# Reshaping a minibinder against a YceI-like protein

The binder covered a patch of greasy loop and strand residues, bordered by charged side chains, on a lipid/polyisoprenoid-binding YceI-like domain-containing protein from Nonomuraea. Every structure and binding effect described here was computed, not measured.

Target sequence: MKGTEASHAHPSTEPGPGVYRLDPEATEITFGTRHLFGLLPVRGSFALDRGEVRVAEPLTESTVDVVIRAGSVDTGLPVRDGKVRSAVYLDVAAHPEIIFRARAVERAADGTRVPGELTVRGVTGPTVLSLTYLVAEGSTLRARAEATVDRYAFGLTREKGMTGRYFHLVFAVTATAM

Starting design, a 64-residue minibinder: SSEELDEIIRARFAELIALAKKNGISVLDVYADAFDEDEDSDDPGGPLRGLEKFKAALEKKIAQ

Computed backbone of the complex, before any changes:
């Protein structure tokens, strides 16, 4: 059995140490939630403004800094998007950025996690990204991470039950070594 | 009891969603009519008022 064929069956590879800049045009941020007491699934996306991953040795000392344009929310329905941007929800006029910062990576048998802090509408709370895919090829890093965000933790408590409480976020990241 | 009320309201929404599907009506369209275009940006008055708004929007679409 050759080692190269084992790597074909396992898509994750570890990136070399260094600073990787996220590519906003090649990075996708999507979310899902369930309105009407869980009965109505709703999906949307955000655009990345900028981001940086510093891969350290050991990997557990790595850092992540991501800035998302709050006003970029896109559910395919402009009226809904306008309401999400308004003071009722994200208040993007006063809070144009959604920010994630992490200063550690946790490795375990059941996966790699990035515990950090998310800032939404000016409120900062703990949020953990679960890494589900990681491939490094030359100077390029591609990753997929997921998080579940409780909007109540950020003070967004209006329309309980009618609007989804938990938002499932997916980050499909492309980054290049600097 | 607030959990019991939530269960009752959820069951009522499930009935309305089933009715929308039976009539070939998009649940997302009903939700949008009921809530996304609501010019009143204040609290919608809780889940019972939300149920009434959703039902009214659905009945309007069925009548069309």
């Amino acid at each position: 059995m050759k080692g190269t064929e084992a790597s074909h069956a396992h898509p994750s590879t570890e990136p070399g140490p260094g600073v990787y800049r996220l590519d906003p045009e090649a990075t996708e941020i999507t979310f899902g939630t369930r309105h009407l007491f869980g009965l109505l699934p709703v999906r949307g996306s955000f655009a990345l403004d900028r981001g940086e991953v510093r891969v350290a040795e050991p990997l557990t000392e790595s850092t992540v800094d991501v800035v998302i344009r709050a006003g970029s929310v896109d559910t395919g329905l402009p009226v809904r998007d306008g309401k999400v941007r308004s003071a009722v929800y994200l208040d993007v006029a006063a809070h144009p950025e959604i920010i994630f910062r992490a200063r550690a990576v946790e490795r375990a048998a059941d996966g790699t996690r990035v515990p950090g802090e998310l800032t939404v509408r000016g409120v900062t709370g703990p949020t953990v990204l679960s890494l589900t895919y990681l491939v490094a090829e030359g100077s390029t890093l591609r990753a997929r991470a997921e998080a579940t965000v409780d909007r109540y933790a950020f003070g967004l408590t209006r329309e309980k039950g009618m609007t989804g409480r938990y938002f499932h976020l997916v980050f499909a990241v492309t980054a290049t070594a600097m | 009891s607030s959990e019991e009320l939530d269960e009752i309201i959820r069951a009522r929404f499930a009935e309305l969603i089933a009715l929308a599907k039976k009539n070939g009506i998009s649940v997302l369209d009903v939700y949008a009519d009921a809530f996304d275009e609501d010019e009143d940006s204040d609290d919608p008055g809780g889940p019972l008022r939300g149920l009434e708004k959703f039902k009214a929007a659905l009945e309007k679409k069925i009548a069309q």

Each trial altered the incumbent, the best design up to that point. Swapped residues are always the binder's, and their contact partners the target's.

## Trial 1: Tyr31→Val, Glu37→Trp, Ser41→Gln, Asp43→Tyr

Tyr31, on helix 2, lay against His35, Leu36, Leu40 and Met162, hydrogen-bonding to Thr163 and the Met162 backbone. In the following loop, Ser41 made a backbone hydrogen bond with Arg158, while Glu37 grazed Val79 and Asp43 grazed Arg158.

Relative to the incumbent, predicted binding was far worse, and no reliable pose emerged. Valine could hardly fill the tyrosine's space, though the loop swaps may also have contributed.

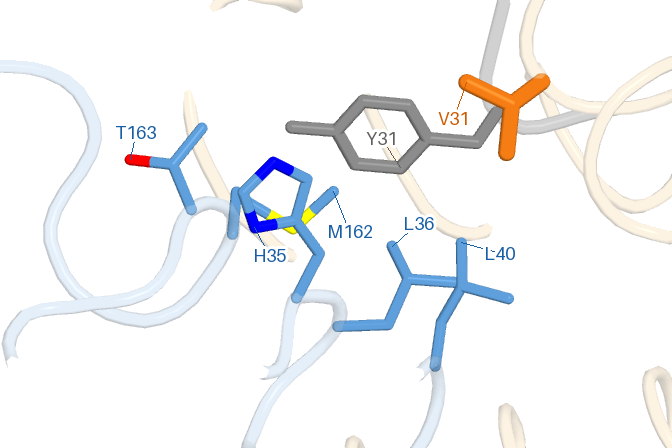
Tyr31→Val beside target His35, Leu36, Leu40, Met162 and Thr163, with the old side chain gray, the new one orange and the target blue. Here and below, any dashes link polar atoms that lie close in one sampled model; the text goes by what most predictions agree on, which may be fewer bonds.

## Trial 2: Asp6→Glu, Arg10→Leu, Ala14→Glu, Tyr31→Ala

On helix 1, Asp6 touched Phe37, Ala14 brushed Leu39, and Arg10 rested on both while hydrogen-bonding to the Phe37 backbone. Tyr31 sat against Leu36 and its neighbors.

With these swaps, the binder was expected to bind far worse. Its placement became uncertain, plausibly because both helices gave up well-connected side chains.

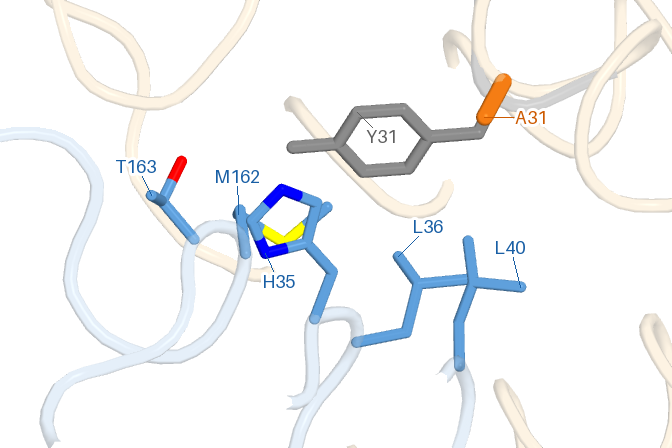
Tyr31→Ala near target His35, Leu36, Leu40 and Met162, with the variant laid onto the earlier pose.

## Trial 3: Arg10→Gln, Phe13→Trp, Ala14→Ser, Leu28→Lys

Arg10 and Ala14 faced Leu39, with Arg10 also holding Phe37. Phe13, on the same helix, leaned on Leu36 and Phe37; Leu28, on helix 2, skimmed Leu40, Val42 and Arg80.

Computed affinity stood far below the incumbent's, with no convincing complex. Tryptophan may have crowded the target's loop, or lysine repelled Arg80.

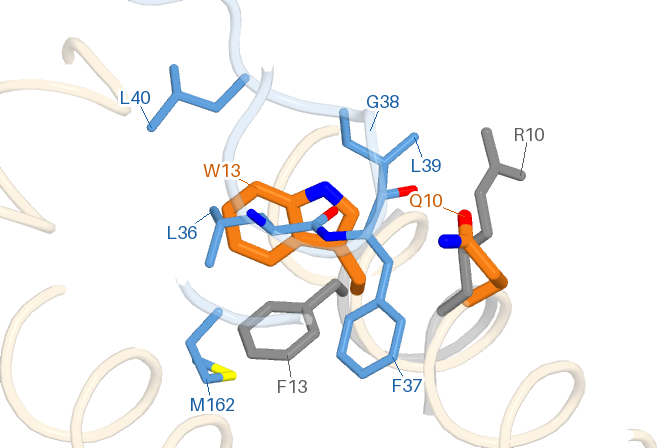
Phe13→Trp and Arg10→Gln near target Leu36, Phe37 and Leu39, with the variant laid onto the earlier pose.

## Trial 4: Leu28→Asp, Ser41→Asn

Leu28 had only glancing contacts, Arg80 among them, and Ser41 had its backbone bond with Arg158.

This variant's predicted affinity increased, making it the incumbent. Asp28 formed a salt bridge with Arg80, while the binder's Asp36 lost its own bridge to that arginine and gained contact with Val79. Asn41 had no lasting partner. The gain probably came from anchoring a complementary charge on a helix, although the swaps were not tested separately.

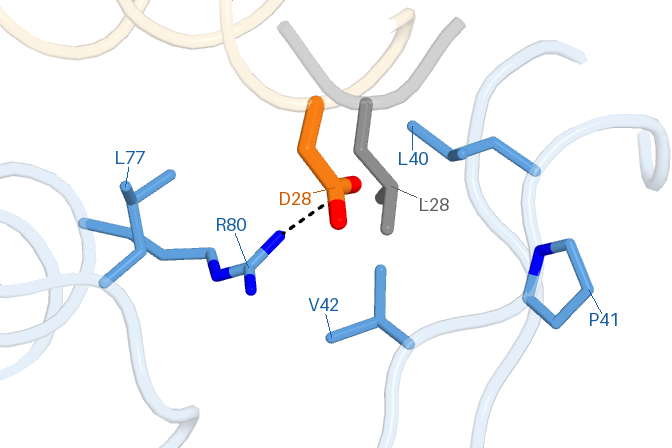
Leu28→Asp beside target Leu40, Leu77 and Arg80.

## Trial 5: Glu7→Ala, Asp29→Glu

Glu7, on helix 1, made no consistent target contact, and Asp29, on helix 2, just reached Leu77.

Introducing the pair brought a decline in modelled binding. Neither new residue engaged the target, and the binder's Asp36 slipped off Arg80. These small contact changes offered no clear explanation.

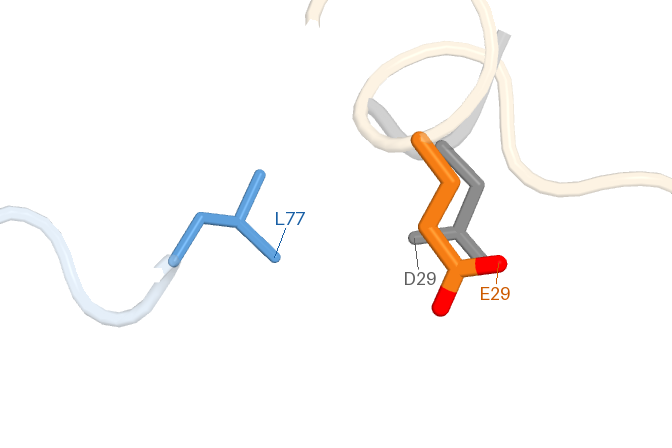
Asp29→Glu near target Leu77.

## Trial 6: Arg12→Lys, Phe35→Met

Arg12, on helix 1, had no regular partner. Phe35, at the end of helix 2, lay against Met162 and made a backbone hydrogen bond with Lys83.

Compared with the incumbent, the variant was predicted to bind worse. Lys12 remained unengaged, and Met35 met Glu159 instead of the old partners. The binder's Tyr31 lost its bond to Met162, and Asp36 left Val79 and Arg80, suggesting that the rigid ring had helped seat this region.

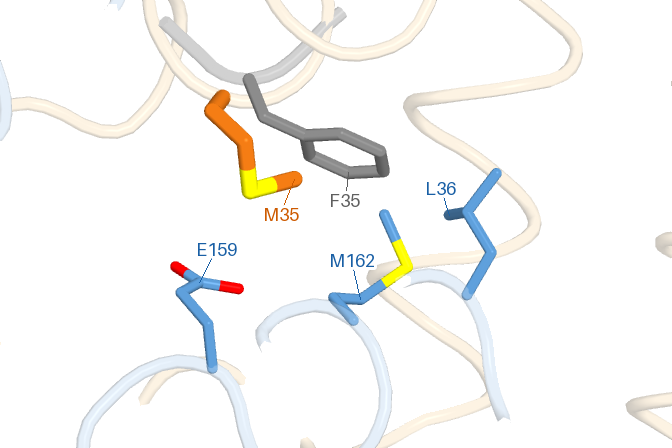
Phe35→Met among target Leu36, Glu159 and Met162.

## Trial 7: Arg10→Lys, Asp36→Ala

Arg10 hydrogen-bonded to the Phe37 backbone. Asp36, in the loop after helix 2, rested against Val79, Arg80 and Lys83 on a target helix.

Once these swaps were made, binding was expected to weaken. Lys10 still touched Phe37 and Leu39 but lacked the hydrogen bond, and Ala36 retained only Val79. Positive charge alone may not replace arginine's guanidinium group, but either swap could have been responsible.

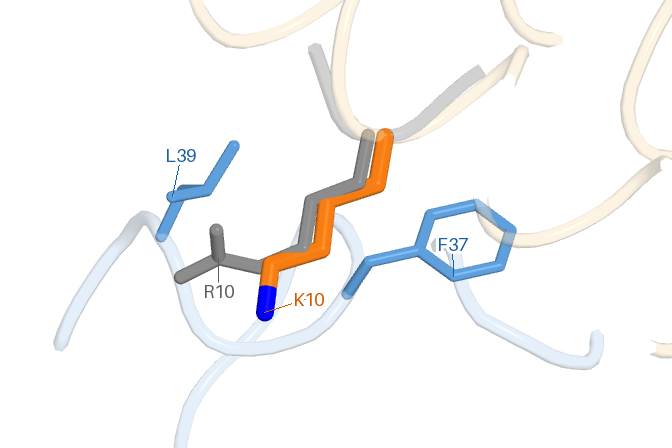
Arg10→Lys beside target Phe37 and Leu39.

## Trial 8: Tyr31→Leu, Asp36→Phe

Tyr31 spanned the cleft from Leu40 to Met162, and Asp36 faced Val79, Arg80 and Lys83.

Predicted affinity fell far below the incumbent's. Leu31 kept only Leu36 and Leu40 and made no hydrogen bonds. Phe36 added Leu77 to the aspartate's contacts, but the binder's Phe35 lost its bond with Lys83. Extra contact at the rim apparently could not offset an underfilled center.

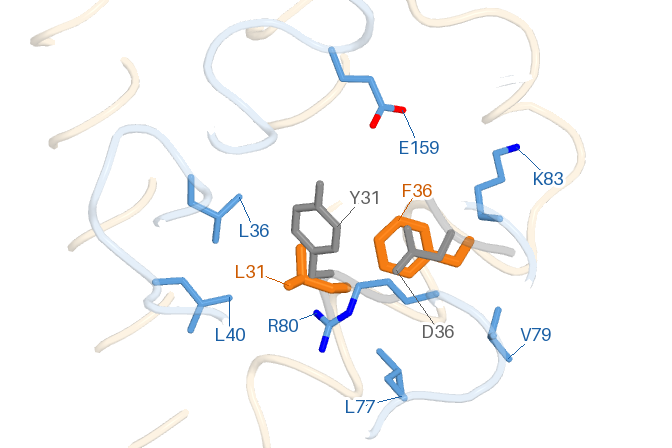
Tyr31→Leu and Asp36→Phe with target Leu36, Leu40, Leu77, Val79, Arg80 and Lys83.

## Trial 9: Asp6→Phe, Asp28→Arg, Phe35→Gly, Phe54→Tyr

Asp6 touched Phe37, Asp28 paired with Arg80, Phe35 engaged Met162 and Lys83, and Phe54, on helix 3, met Leu36.

The variant's computed affinity decreased sharply, and it found no dependable binding position. Arg28 would have set like charges together, and Gly35 removed a ring and may have loosened helix 2.

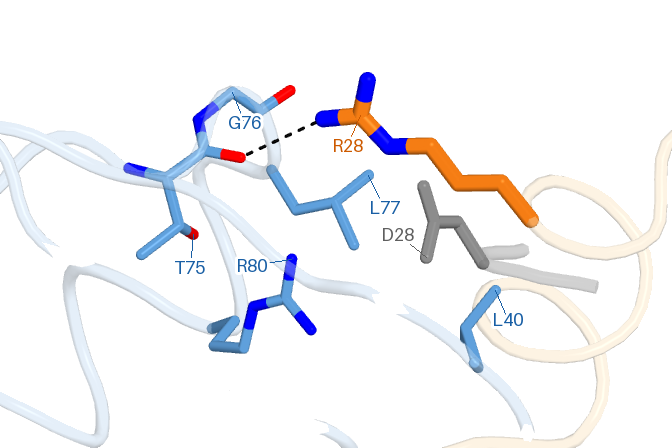
Asp28→Arg near target Leu40, Leu77 and Arg80.

## Trial 10: Ile17→Thr, Asp36→Gln, Gly50→Arg, Phe54→Glu

Ile17, on helix 1, covered Leu36 and Leu39, and Asp36 adjoined Val79, Arg80 and Lys83. On helix 3, Gly50 grazed Met162 and Phe54 touched Leu36.

Together these brought a steep decline in predicted binding and left the pose unresolved. Polar and charged groups probably suited the greasy surface around Leu36 poorly.

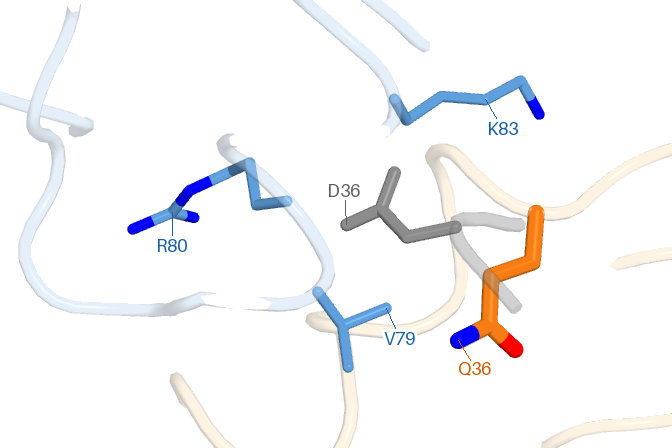
Asp36→Gln near target Val79, Arg80 and Lys83.

## Trial 11: Asp6→Met, Ile17→Leu, Asp28→Phe, Asp42→Gln

Asp6 met Phe37, Ile17 met Leu36 and Leu39, and Asp28 held Arg80. Asp42, in the loop, lightly brushed Lys83, Val88 and Glu159.

Against the incumbent, modelled binding was far worse, with no trustworthy placement. Removing these aspartates, including the partner of Arg80, may have spoiled the charge match with the target's basic rim.

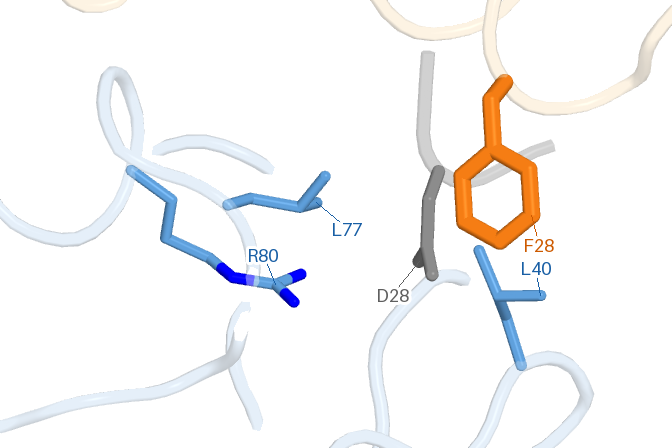
Asp28→Phe near target Leu40, Leu77 and Arg80.

## Trial 12: Phe13→Met, Asp29→Tyr, Asp36→Val, Phe54→Tyr

Phe13 contacted Leu36, Phe37 and Met162, and Phe54 shared Leu36. Asp29 skimmed Leu77, while Asp36 lay along Val79, Arg80 and Lys83.

So altered, the binder was expected to bind far worse. Met13 traded Phe37 for Leu39, Tyr29 settled on Leu77, Val36 added a backbone bond with Lys83, and Tyr54 kept Leu36. Elsewhere in the binder, Asn41 reached Val88, but Asp6 lost Phe37, and Tyr31 lost Leu40 and its bond to Met162. The peripheral gains seemed to accompany a poorer central fit.

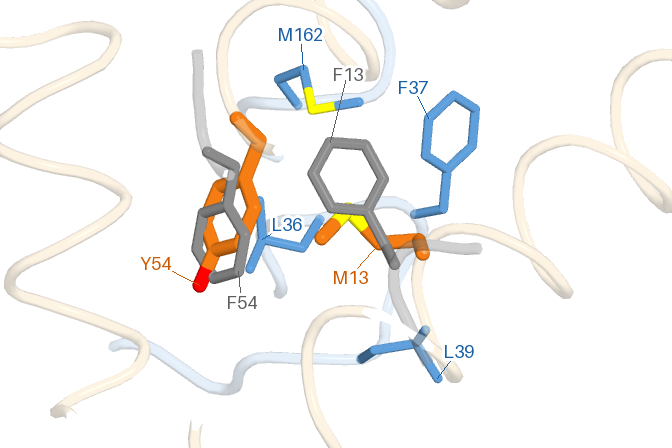
Phe13→Met and Phe54→Tyr with target Leu36, Phe37, Leu39 and Met162.

## Trial 13: Tyr31→Phe, Asp36→Ala

Tyr31 combined ring contacts with hydrogen bonds to Met162 and Thr163; Asp36 bordered Val79, Arg80 and Lys83.

Predicted affinity stood below the incumbent's. Phe31 preserved the ring contacts but not the hydrogen bonds, and Ala36 scarcely reached Val79. The drop was milder than in trials with smaller residues at position 31, suggesting that the ring mattered most, although the accompanying swaps differed.

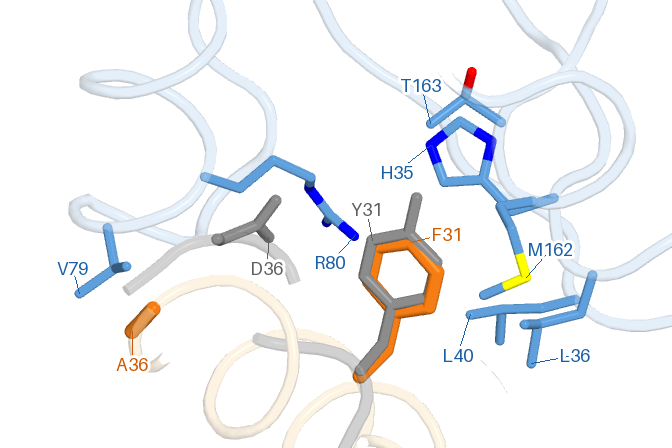
Tyr31→Phe and Asp36→Ala with target His35, Leu36, Leu40, Val79, Met162 and Thr163.

## Trial 14: Arg10→Glu, Tyr31→Val

Arg10 held Phe37 and Leu39, while Tyr31 occupied the space between Leu36, Leu40 and Met162.

This variant's computed affinity decreased greatly, and no credible pose remained. Glutamate could not donate arginine's hydrogen bond and valine lacked the ring, so both helices probably lost their footing.

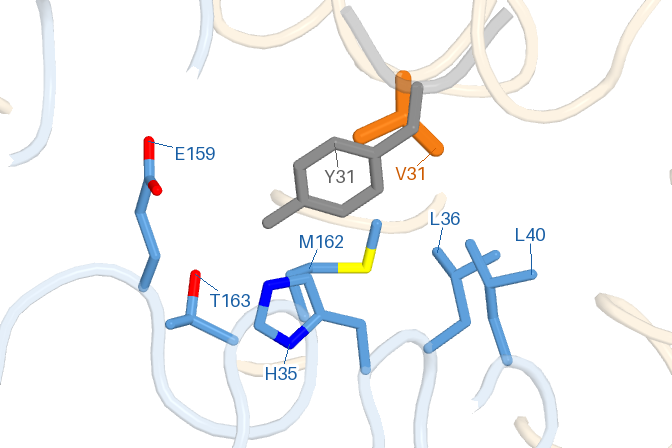
Tyr31→Val near target His35, Leu36, Leu40 and Met162.

## Trial 15: Leu5→Arg, Lys21→Glu, Asp36→Ala, Gly46→Leu

Leu5 and Lys21, on helix 1, had no stable target contacts. Asp36 lay against Val79, Arg80 and Lys83, and Gly46, at the start of helix 3, only approached Met162.

Introducing these gave an improvement in predicted binding and a new incumbent. Arg5 and Glu21 stayed unengaged and Ala36 merely grazed Val79, but Leu46 pressed against Glu159 and Met162. The binder's Ala14, Ala32 and Asp42 gained Leu39, Leu77 and Arg158, respectively, while Ile17 lost Leu36 and Tyr31 let go of Met162.

Leucine filling the space beside Met162 was the likeliest reason, though it was never isolated. Asp36→Ala had also appeared in trials 7 and 13, so those declines may have owed more to Lys10 and Phe31.

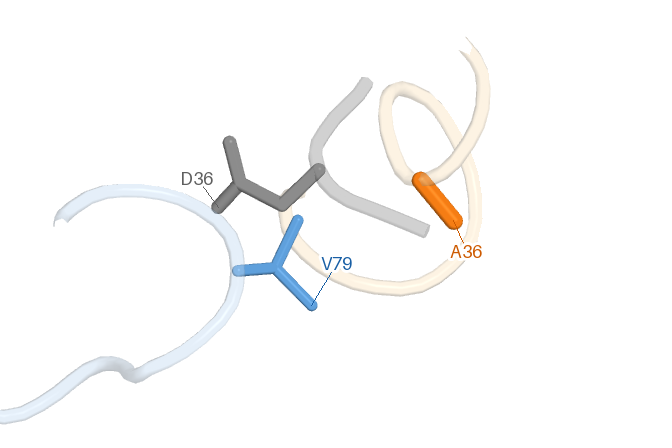
Asp36→Ala near target Val79, with the old binder laid onto the new pose.

## The final design

The overall best came from trial 15 and carried Leu5→Arg, Lys21→Glu, Leu28→Asp, Asp36→Ala, Ser41→Asn and Gly46→Leu. It was predicted to bind far better than the start, with a confidently modelled interface.

Final sequence: SSEERDEIIRARFAELIALAEKNGISVDDVYADAFAEDEDNDDPGLPLRGLEKFKAALEKKIAQ

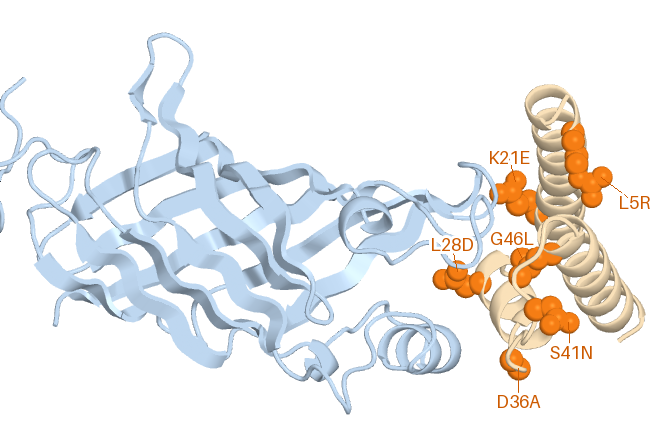
The final complex, target pale blue and binder pale orange, with side chains that differ from the start as orange spheres.

## What this target wants

The predictions favored hydrophobic cover for the target's Leu36, Phe37, Leu39, Leu40 and Met162. The binder supplied it with aromatic rings at positions 13, 31 and 35, supported by Ile9, Ile17, Val27, Leu46 and Pro47. Tyrosine was preferred at 31, though its ring contacts proved more persistent than its hydrogen bonds. Arginine at 10 both covered the target's loop and bonded to its backbone.

At the rim, the predictions favored acids opposite the target's arginines: Asp28 for Arg80 and Asp42 for Arg158. Position 36 could be as small as alanine. Although swaps always came in groups, the results argued against shrinking the aromatic residues, replacing Arg10, putting a basic or bulky residue at 28, or bringing polar side chains against the target's Leu36.